Antibody Fv variants against the sulfurtransferase TusE

The target was the sulfurtransferase TusE from Pseudomonadota: MVIAENEGISLSPEHWEVVRFVRDFYLEFNTSPAIRMLVKAMANKFGEEKGNSRYLYRLFPKGPAKQATKIAGLPKPVKCI

The starting binder was an antibody Fv: VH: QVQLVQSGAEVKKPGSSVKVSCKASGGNFRIYEISWVRQAPGQGLEYLGYILHFVGYERYNQKFKGRVTITADKSTSTAYMELSSLRSEDTAVYYCARETYFEESGPQYIYWGQGTMVTVSS VL: DVVMTQSPLSLPVTLGQPASISCRSSQSIDEKDADNILYWFQQRPGQSPRRLIYKISNRDSGVPDRFSGSGSGTDFTLKISRVEAEDVGVYYCMQSTADSWTFGQGTKLEIK

Folding the sequences together gives this model.
């Protein structure tokens, strides 16, 4: 995973859960999730242990939404209204 | 521009239920989060819960334990808050509010409905 | 559970004078934390709340620069450098978490 190495991340199964979710979210909604939306959606899908900022920043120190989107090969998140 | 229009005032008897609607228009329709807040006369703001309707995820203030139900209808961009087993202390103005998200760590906007007065009296 | 404590609860101010409202959180708020966001709201008489400040110190569009927010850790302050008649109302701090919003009790600002 060249992009993951460029972001300084060794991909674990937990990282892939987030990356795959961000990809699936984009395919359904044609936008990438911002951090608060990612937190809430992850909590809904995987439970509060994985749906919180501390967990996500532990996996993606430079920004969970930013890094997960980049590793998924998607455009940067669009500006919200 | 985002606009939230709530249903009209209601007068209810103790023990009954009320269902307030909040129709969202304008802005980015792809993702909605609708929160509900109430304000008893002369009192502060009190949070009830929210719905993130694109995934059907909702959370409630435990203080209301099972009396509040928040739902949404994607086709009409309308959220609903139902409060059951009404008591006189539930007399309040009920607001919906929409929080929108920016790119990671960007500003969060909050848009408010006009409020719905619910009066609970014998 | 988060608790937000405001002081004073009542704030009479002479027109043109500064005003300062304090908010203390039971939990630390880091400006960098996307889960825990501190807001300040203004509610004019008979109106819905209006956001003034987000993320501790950032003014919303259209909010006059006489309003400023500051603070760190558990202690936060809203300041109005020169109070105007239109500033009458109740001011709330609020912490937004992923699960909930928690409001302070409100500070009623009045012109004396």
């Amino acid at each position: 995973m060249v992009i993951a190495e460029n972001e300084g991340i060794s991909l674990s199964p937990e990282h892939w859960e987030v990356v795959r979710f961000v990809r699936d979210f984009y395919l359904e909604f044609n936008t990438s999730p911002a951090i608060r939306m990612l937190v809430k959606a992850m909590a809904n899908k995987f439970g509060e242990e994985k749906g919180n900022s501390r967990y996500l920043y532990r996996l993606f120190p430079k920004g969970p939404a930013k890094q997960a989107t980049k590793i998924a090969g998607l455009p940067k998140p669009v500006k919200c209204i | 521009q985002v606009q939230l229009v709530q249903s009209g005032a209601e007068v209810k008897k103790p023990g009954s239920s009320v269902k307030v609607s909040c129709k969202a228009s304008g802005g980015n329709f792809r993702i909605y989060e609708i929160s509900w807040v109430r304000q008893a006369p002369g009192q502060g703001l009190e949070y009830l819960g929210y719905i993130l309707h694109f995934v059907g995820y909702e959370r409630y203030n435990q203080k209301f334990k099972g009396r509040v139900t928040i739902t949404a209808d994607k086709s009409t961009s309308t959220a609903y808050m139902e409060l059951s087993s009404l008591r006189s202390e539930d007399t309040a103005v009920y607001y919906c509010a929409r929080e929108t998200y920016f790119e990671e760590s960007g500003p969060q906007y909050i848009y408010w409905g006009q409020g719905t007065m619910v009066t609970v009296s014998s | 559970d988060v608790v937000m404590t405001q002081s004073p609860l009542s704030l009479p101010v002479t027109l043109g004078q500064p005003a300062s409202i304090s908010c203390r959180s039971s939990q630390s708020i880091d400006e960098k934390d996307a889960d825990n966001i501190l807001y300040w709201f203004q509610q004019r008489p008979g109106q819905s709340p209006r956001r003034l400040i987000y993320k501790i110190s950032n003014r919303d569009s259209g909010v006059p620069d006489r309003f400023s927010g500051s603070g760190s850790g558990t202690d936060f302050t809203l300041k109005i450098s020169r109070v105007e008649a239109e500033d009458v109302g109740v001011y709330y701090c609020m912490q937004s978490t992923a699960d909930s919003w928690t409001f302070g009790q409100g500070t009623k600002l009045e012109i004396k």

Binder residues carry the prefix H: (heavy chain) or L: (light chain), and target residues carry none. Numbering is sequential along each chain and follows no antibody scheme.

The site was largely helical. It offered a nonpolar patch (F25, F29, M37), the basic residues R36 and K40, a surface around S53, Y57 and A65, and a C-terminal loop (K79, C80, I81). All structures and binding outcomes described here come from computation, not measurement. Each trial was compared with the baseline, the best design up to that point.

Trial 1 made L:D33Y in CDR-L1, and predicted affinity rose. The aspartate had only grazed S53, whereas the tyrosine lay against S53, R54 and Y57 and hydrogen-bonded to Y57 through its backbone. The broad ring probably covered surface that the short acid could not reach. The mutation entered the baseline.

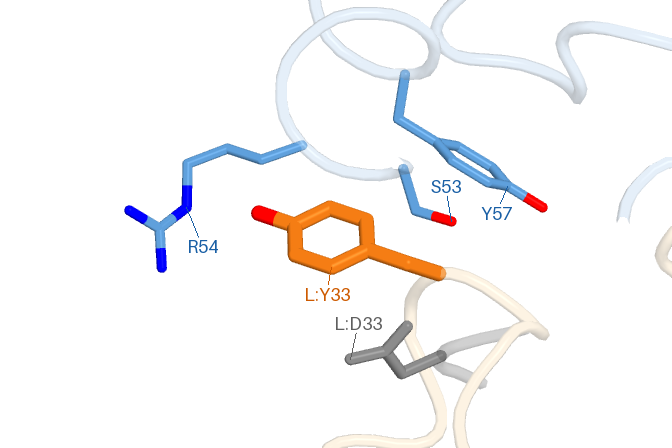
L:D33Y, with the old side chain in gray, the new one in orange, and target residues S53, R54 and Y57 in blue. In every panel, a dashed line is a polar contact in that particular model; only those that persist from model to model count as bonds in the text.

Trial 2 paired H:N28T with H:V55L and left computed binding about level. Position H:28 traded a glancing contact with F29 for one with I81. The leucine kept the valine's contact with A41 but not with N44, and H:Y101 lost its hydrogen bond to R36. Neither mutation was kept.

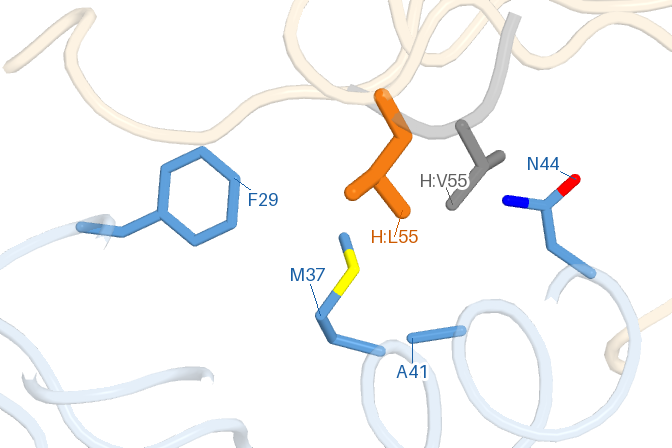
H:V55L beside target residues F29, M37, A41 and N44.

Trial 3 combined H:N28R, H:F54L and H:Y57F, and the calculation showed no preference. H:R28 made a main-chain hydrogen bond with I81, and H:F57 settled against N44. However, H:L54 gave up most of the old ring's packing with F25 and F29, and H:R30 lost its salt bridge to E28. Gains and losses may have cancelled, and the baseline stood.

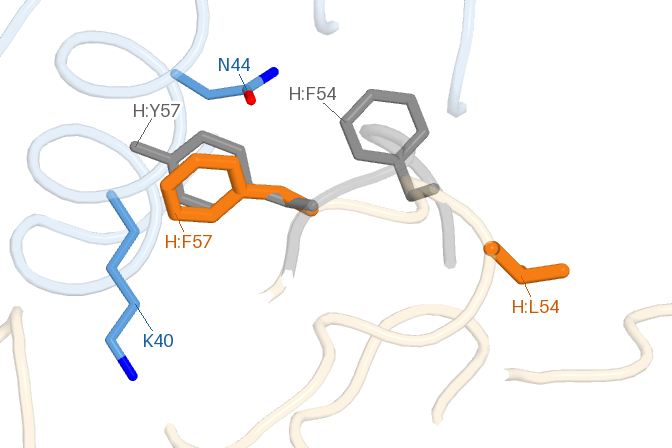
H:F54L and H:Y57F near target K40 and N44, with the old binder overlaid on the new pose.

Trial 4, with H:N28I, H:E104Q and L:T97Q, gave a poorer predicted binder. H:E104 had nestled among I35, Y57, G63, P64 and A65, hydrogen-bonding to the backbone of A65 and K66, but glutamine only skimmed that spot. The backbone hydrogen bond from L:97 to R36 also vanished, while H:I28 gained packing with F29. A carboxylate plausibly suits the backbone NH groups at the start of a helix, although no mutation was isolated here. All were dropped.

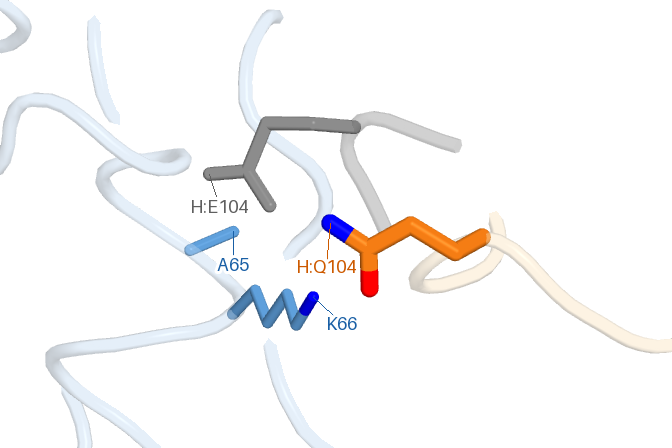
H:E104Q near target A65 and K66, with the old binder overlaid on the new pose.

Trial 5 tested H:F102S alone, and predicted affinity held steady. The ring had rested on K79 and C80, while serine merely brushed A34. Elsewhere, H:Y57 gained contact with K40. The ring's packing therefore seemed dispensable, but the baseline retained phenylalanine.

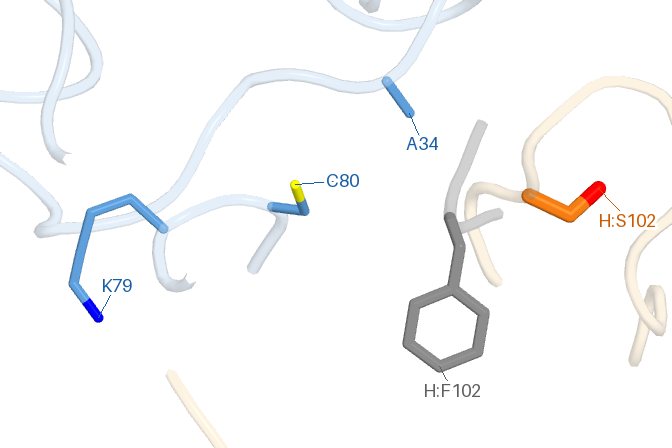
H:F102S with target residues A34, K79 and C80.

Trial 6 introduced H:R30G and L:S96R, with little change in computed binding. Glycine lost the salt bridge to E28 and the contact with F29. L:R96 replaced hydrogen bonds to R36 with packing that brought like charges together, and the salt bridges from H:E33 to K40 and H:E99 to R36 disappeared. New contacts, including a backbone hydrogen bond from L:A98 to R36, did not obviously explain why so much was tolerated. The pair was set aside.

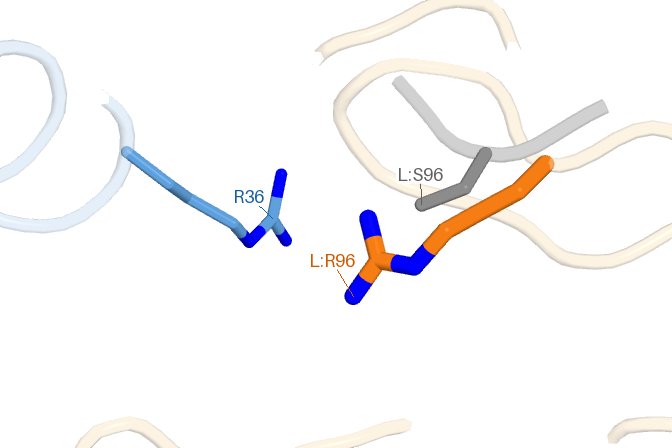
L:S96R next to target R36.

In trial 7, H:T100E with H:F102D was neither favored nor disfavored by the calculation. The binder shifted, position H:100 moved from C80 to K79 and I81, and H:D102 kept only K79. Both acids lay by that lysine without forming a salt bridge, while H:R30 lost its own to E28. The baseline was unchanged.

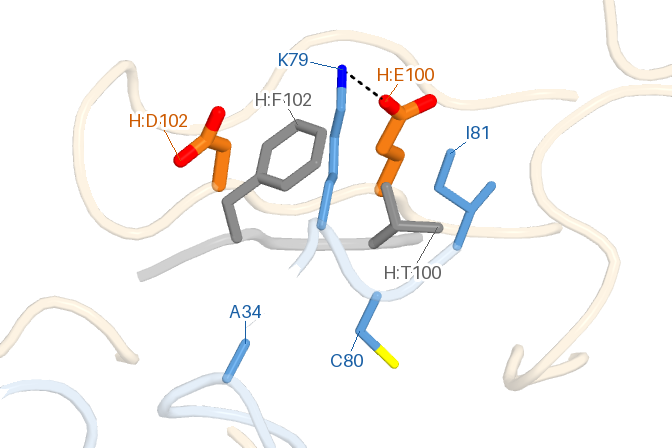
H:T100E and H:F102D with target A34, K79, C80 and I81.

Trial 8 made H:E99W, and computed binding went down. Glutamate had formed a salt bridge with R36, whereas tryptophan found no lasting partner, and other heavy-chain contacts with E28, K40 and N44 were lost. Because the R36 bridge had also vanished in trial 6 without net cost, the bulky ring may have added to the penalty by disturbing its neighbors. Glutamate stayed.

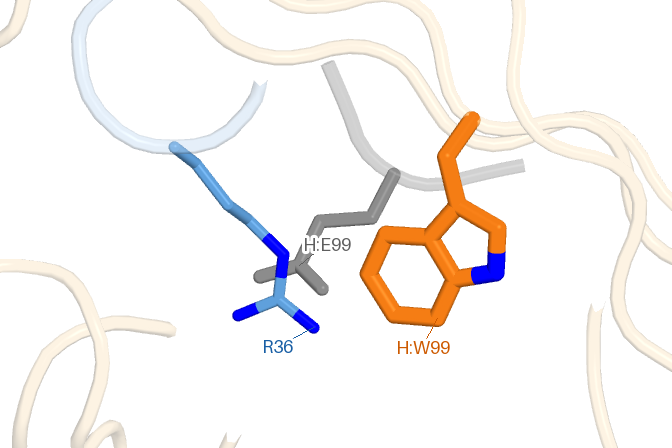
H:E99W and target R36.

Trial 9 brought together H:Y32H, H:F102N and L:D35Y, a set disfavored by the calculation. In a shifted pose, L:Y35 leaned on Y57 but lacked the aspartate's hydrogen bonds to R36 and S53. H:N102 left the C-terminal loop, and H:H32 gained only a faint contact with M37. The cost could not be assigned to one mutation, and none was retained.

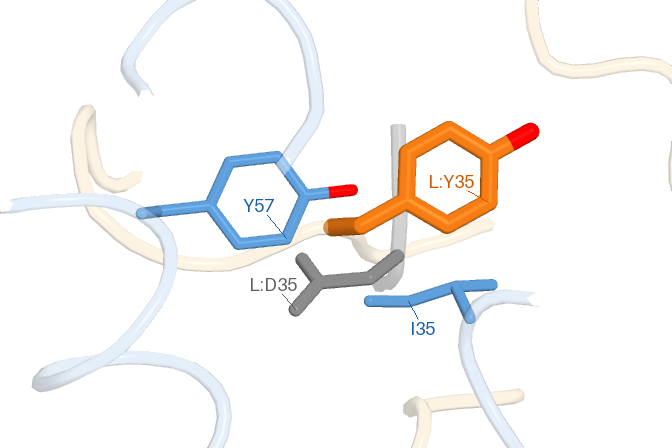
L:D35Y near target I35 and Y57, with the old binder overlaid on the new pose.

Trial 10 paired H:Y101E with L:A98I, and predicted affinity rose sharply. L:A98 had offered just a backbone hydrogen bond to K40, whereas isoleucine fitted against R36, V39 and K40. H:E101 exchanged the tyrosine's packing and hydrogen bond with R36 for contact with A34, and the binder repositioned. The isoleucine probably suited V39 and the aliphatic stems of the basic residues, and the acid may have complemented their charge. The effects were not separated, and both mutations joined the baseline.

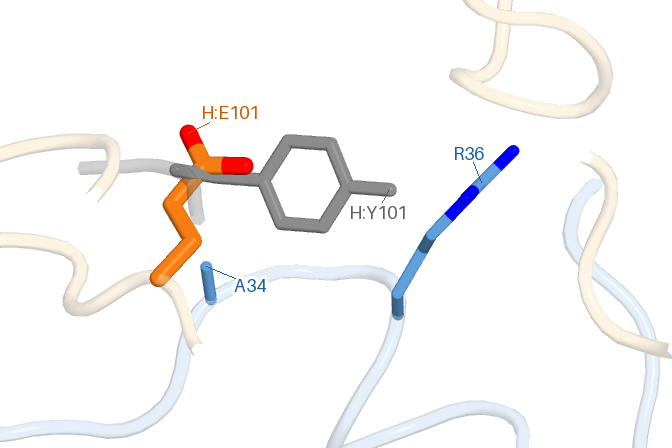
H:Y101E beside target A34 and R36.

Trial 11 combined H:Y57R, L:A34Q and L:D35Y, giving a comparable predicted binder. H:R57 contacted K40 as the tyrosine had. Both light-chain positions lost backbone hydrogen bonds to R36, but L:Y35 spread across I35, R36 and Y57 and hydrogen-bonded to Y57, while H:E99 regained its bridge to R36. These exchanges apparently balanced, and the baseline remained.

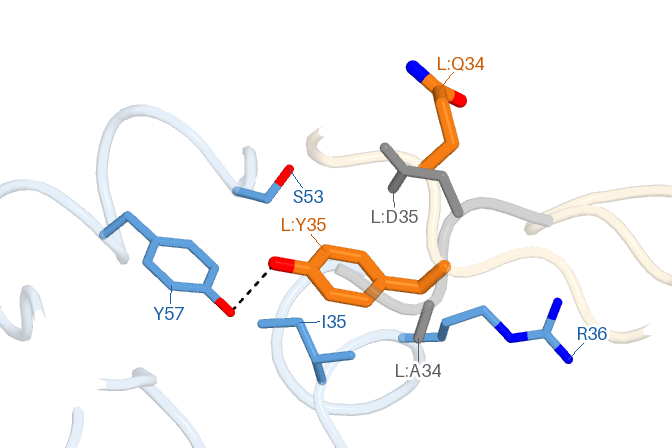
L:A34Q and L:D35Y near target I35, R36, S53 and Y57, with the old binder overlaid on the new pose.

Trial 12 applied H:T100E alone, and predicted affinity fell. Threonine had lightly touched M37, and glutamate made equally slight contact with K79 and C80. As the pose moved, H:F102 left F25 and T31 for V78 and K79, and H:V55 lost K40, so the cost may have been indirect. The mutation was rejected; its neutral showing in trial 7 had involved a partner mutation and a different baseline.

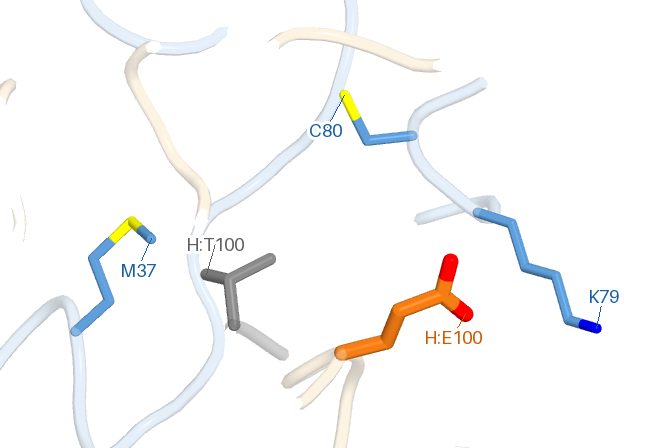
H:T100E with target M37, K79 and C80.

Trial 13 made H:F54M and L:I98E, and computed binding went down steeply. Methionine kept F25 and F29 and exchanged F21 for M37. In the altered pose, L:E98 still touched V39 and hydrogen-bonded to S53 and, through its backbone, K40, but no longer packed along R36 and K40. Placing a charge on this nonpolar surface was a plausible cause, though H:F54M could have contributed. Both were discarded.

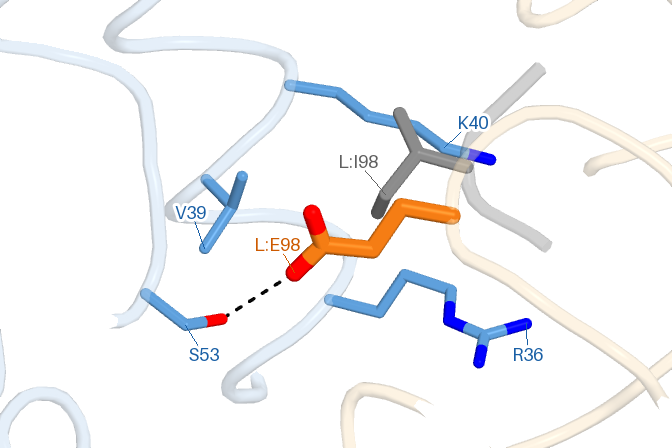
L:I98E among target R36, V39, K40 and S53.

Trial 14 introduced H:V55L, H:F102S and H:E103P, and predicted affinity hardly moved. Leucine preserved packing with K40 and A41 but not the backbone hydrogen bond to N44, and serine gave up F25 and T31. Proline, which has no backbone NH, lost the main-chain hydrogen bond to S32 and lay against P77 and K79. New CDR-H1 contacts in the shifted pose may have compensated. Nothing was carried forward.

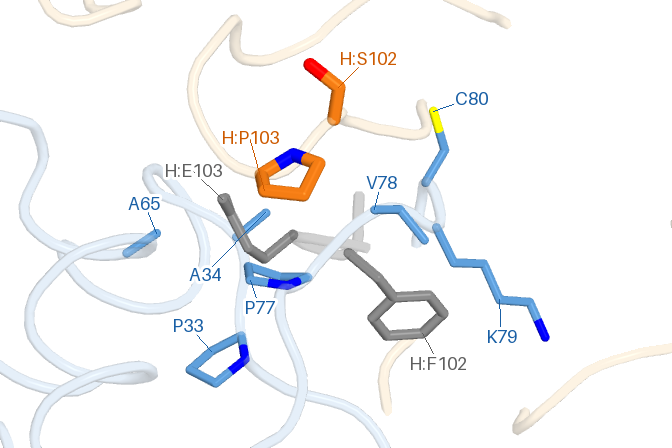
H:F102S and H:E103P with target residues including A34, A65, P77, K79 and C80.

Trial 15 shortened an acid with H:E101D, yielding a poorer predicted binder. Aspartate kept the contact with A34, added R36, and hydrogen-bonded to the backbone of R36 and M37. These local gains did not explain the result. The binder also shifted, parting H:F54 from F21 and both H:Y50 and H:V55 from K40, so the shorter side chain perhaps made its bonds at the expense of CDR-H2 packing. Glutamate was retained.

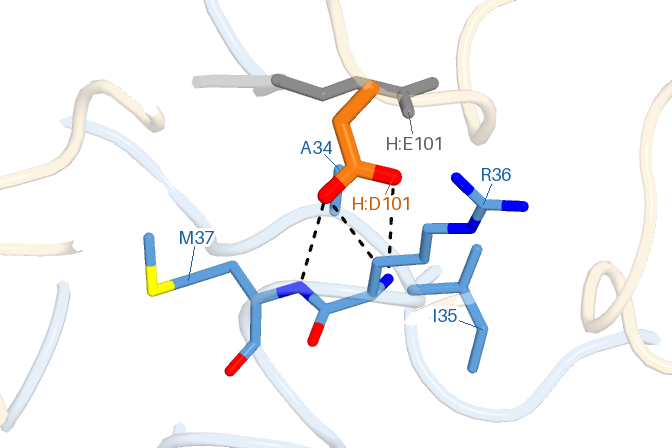
H:E101D beside target A34, I35, R36 and M37.

Trial 16 combined H:F54V, H:V55L and H:Y57R in CDR-H2 and was favored by the calculation. As the pose adjusted, the smaller H:V54 touched F29 and M37, giving up F21 and F25. The larger H:L55 reached F21 and M37 while keeping K40 and A41, and H:R57 added a hydrogen bond to N44. H:V55L and H:Y57R had each appeared in neutral variants, so shrinking H:54 may have made room for the leucine. All three were adopted.

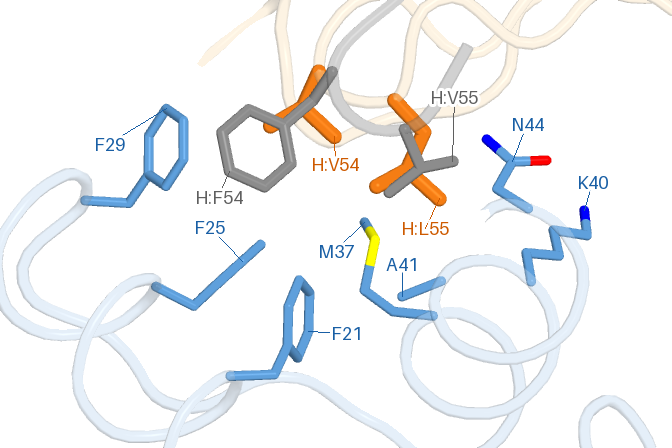
H:F54V and H:V55L with target F21, F25, F29, M37, K40, A41 and N44.

The best design overall carried L:D33Y, L:A98I, H:F54V, H:V55L, H:Y57R and H:Y101E. It was a far better predicted binder than the start, and its interface was modelled with confidence.

Its sequence was: VH: QVQLVQSGAEVKKPGSSVKVSCKASGGNFRIYEISWVRQAPGQGLEYLGYILHVLGRERYNQKFKGRVTITADKSTSTAYMELSSLRSEDTAVYYCARETEFEESGPQYIYWGQGTMVTVSS VL: DVVMTQSPLSLPVTLGQPASISCRSSQSIDEKYADNILYWFQQRPGQSPRRLIYKISNRDSGVPDRFSGSGSGTDFTLKISRVEAEDVGVYYCMQSTIDSWTFGQGTKLEIK

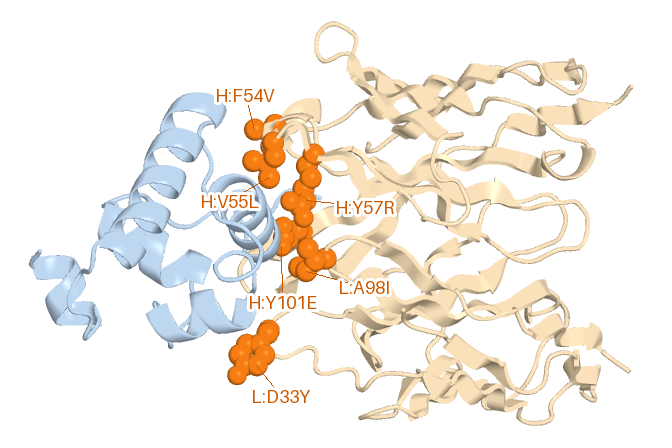
The whole final complex, with the target in pale blue, the binder in pale orange, and side chains that differ from the start as orange spheres.

Against TusE, the predictions favored nonpolar packing around a polar center. They preferred an aromatic ring at L:33 against R54 and Y57, and designs with a branched nonpolar side chain at L:98 along R36, V39 and K40. In CDR-H2 they favored, as a set, a small nonpolar residue at H:54, leucine at H:55 toward F21 and M37, and arginine at H:57 by N44. At the center, H:E33 and H:E99 paired with K40 and R36, while L:A34, L:D35, L:S96 and L:T97 hydrogen-bonded to R36, largely through their backbones. Glutamates at H:101 and H:104 engaged the target's backbone, whereas H:102 tolerated small polar replacements.

The predictions argued against tryptophan at H:99, glutamate introduced alone at H:100, and the shorter acid at H:101. Less certainly, because other mutations accompanied them, they also disfavored an acid at L:98 and loss of the charge at H:104.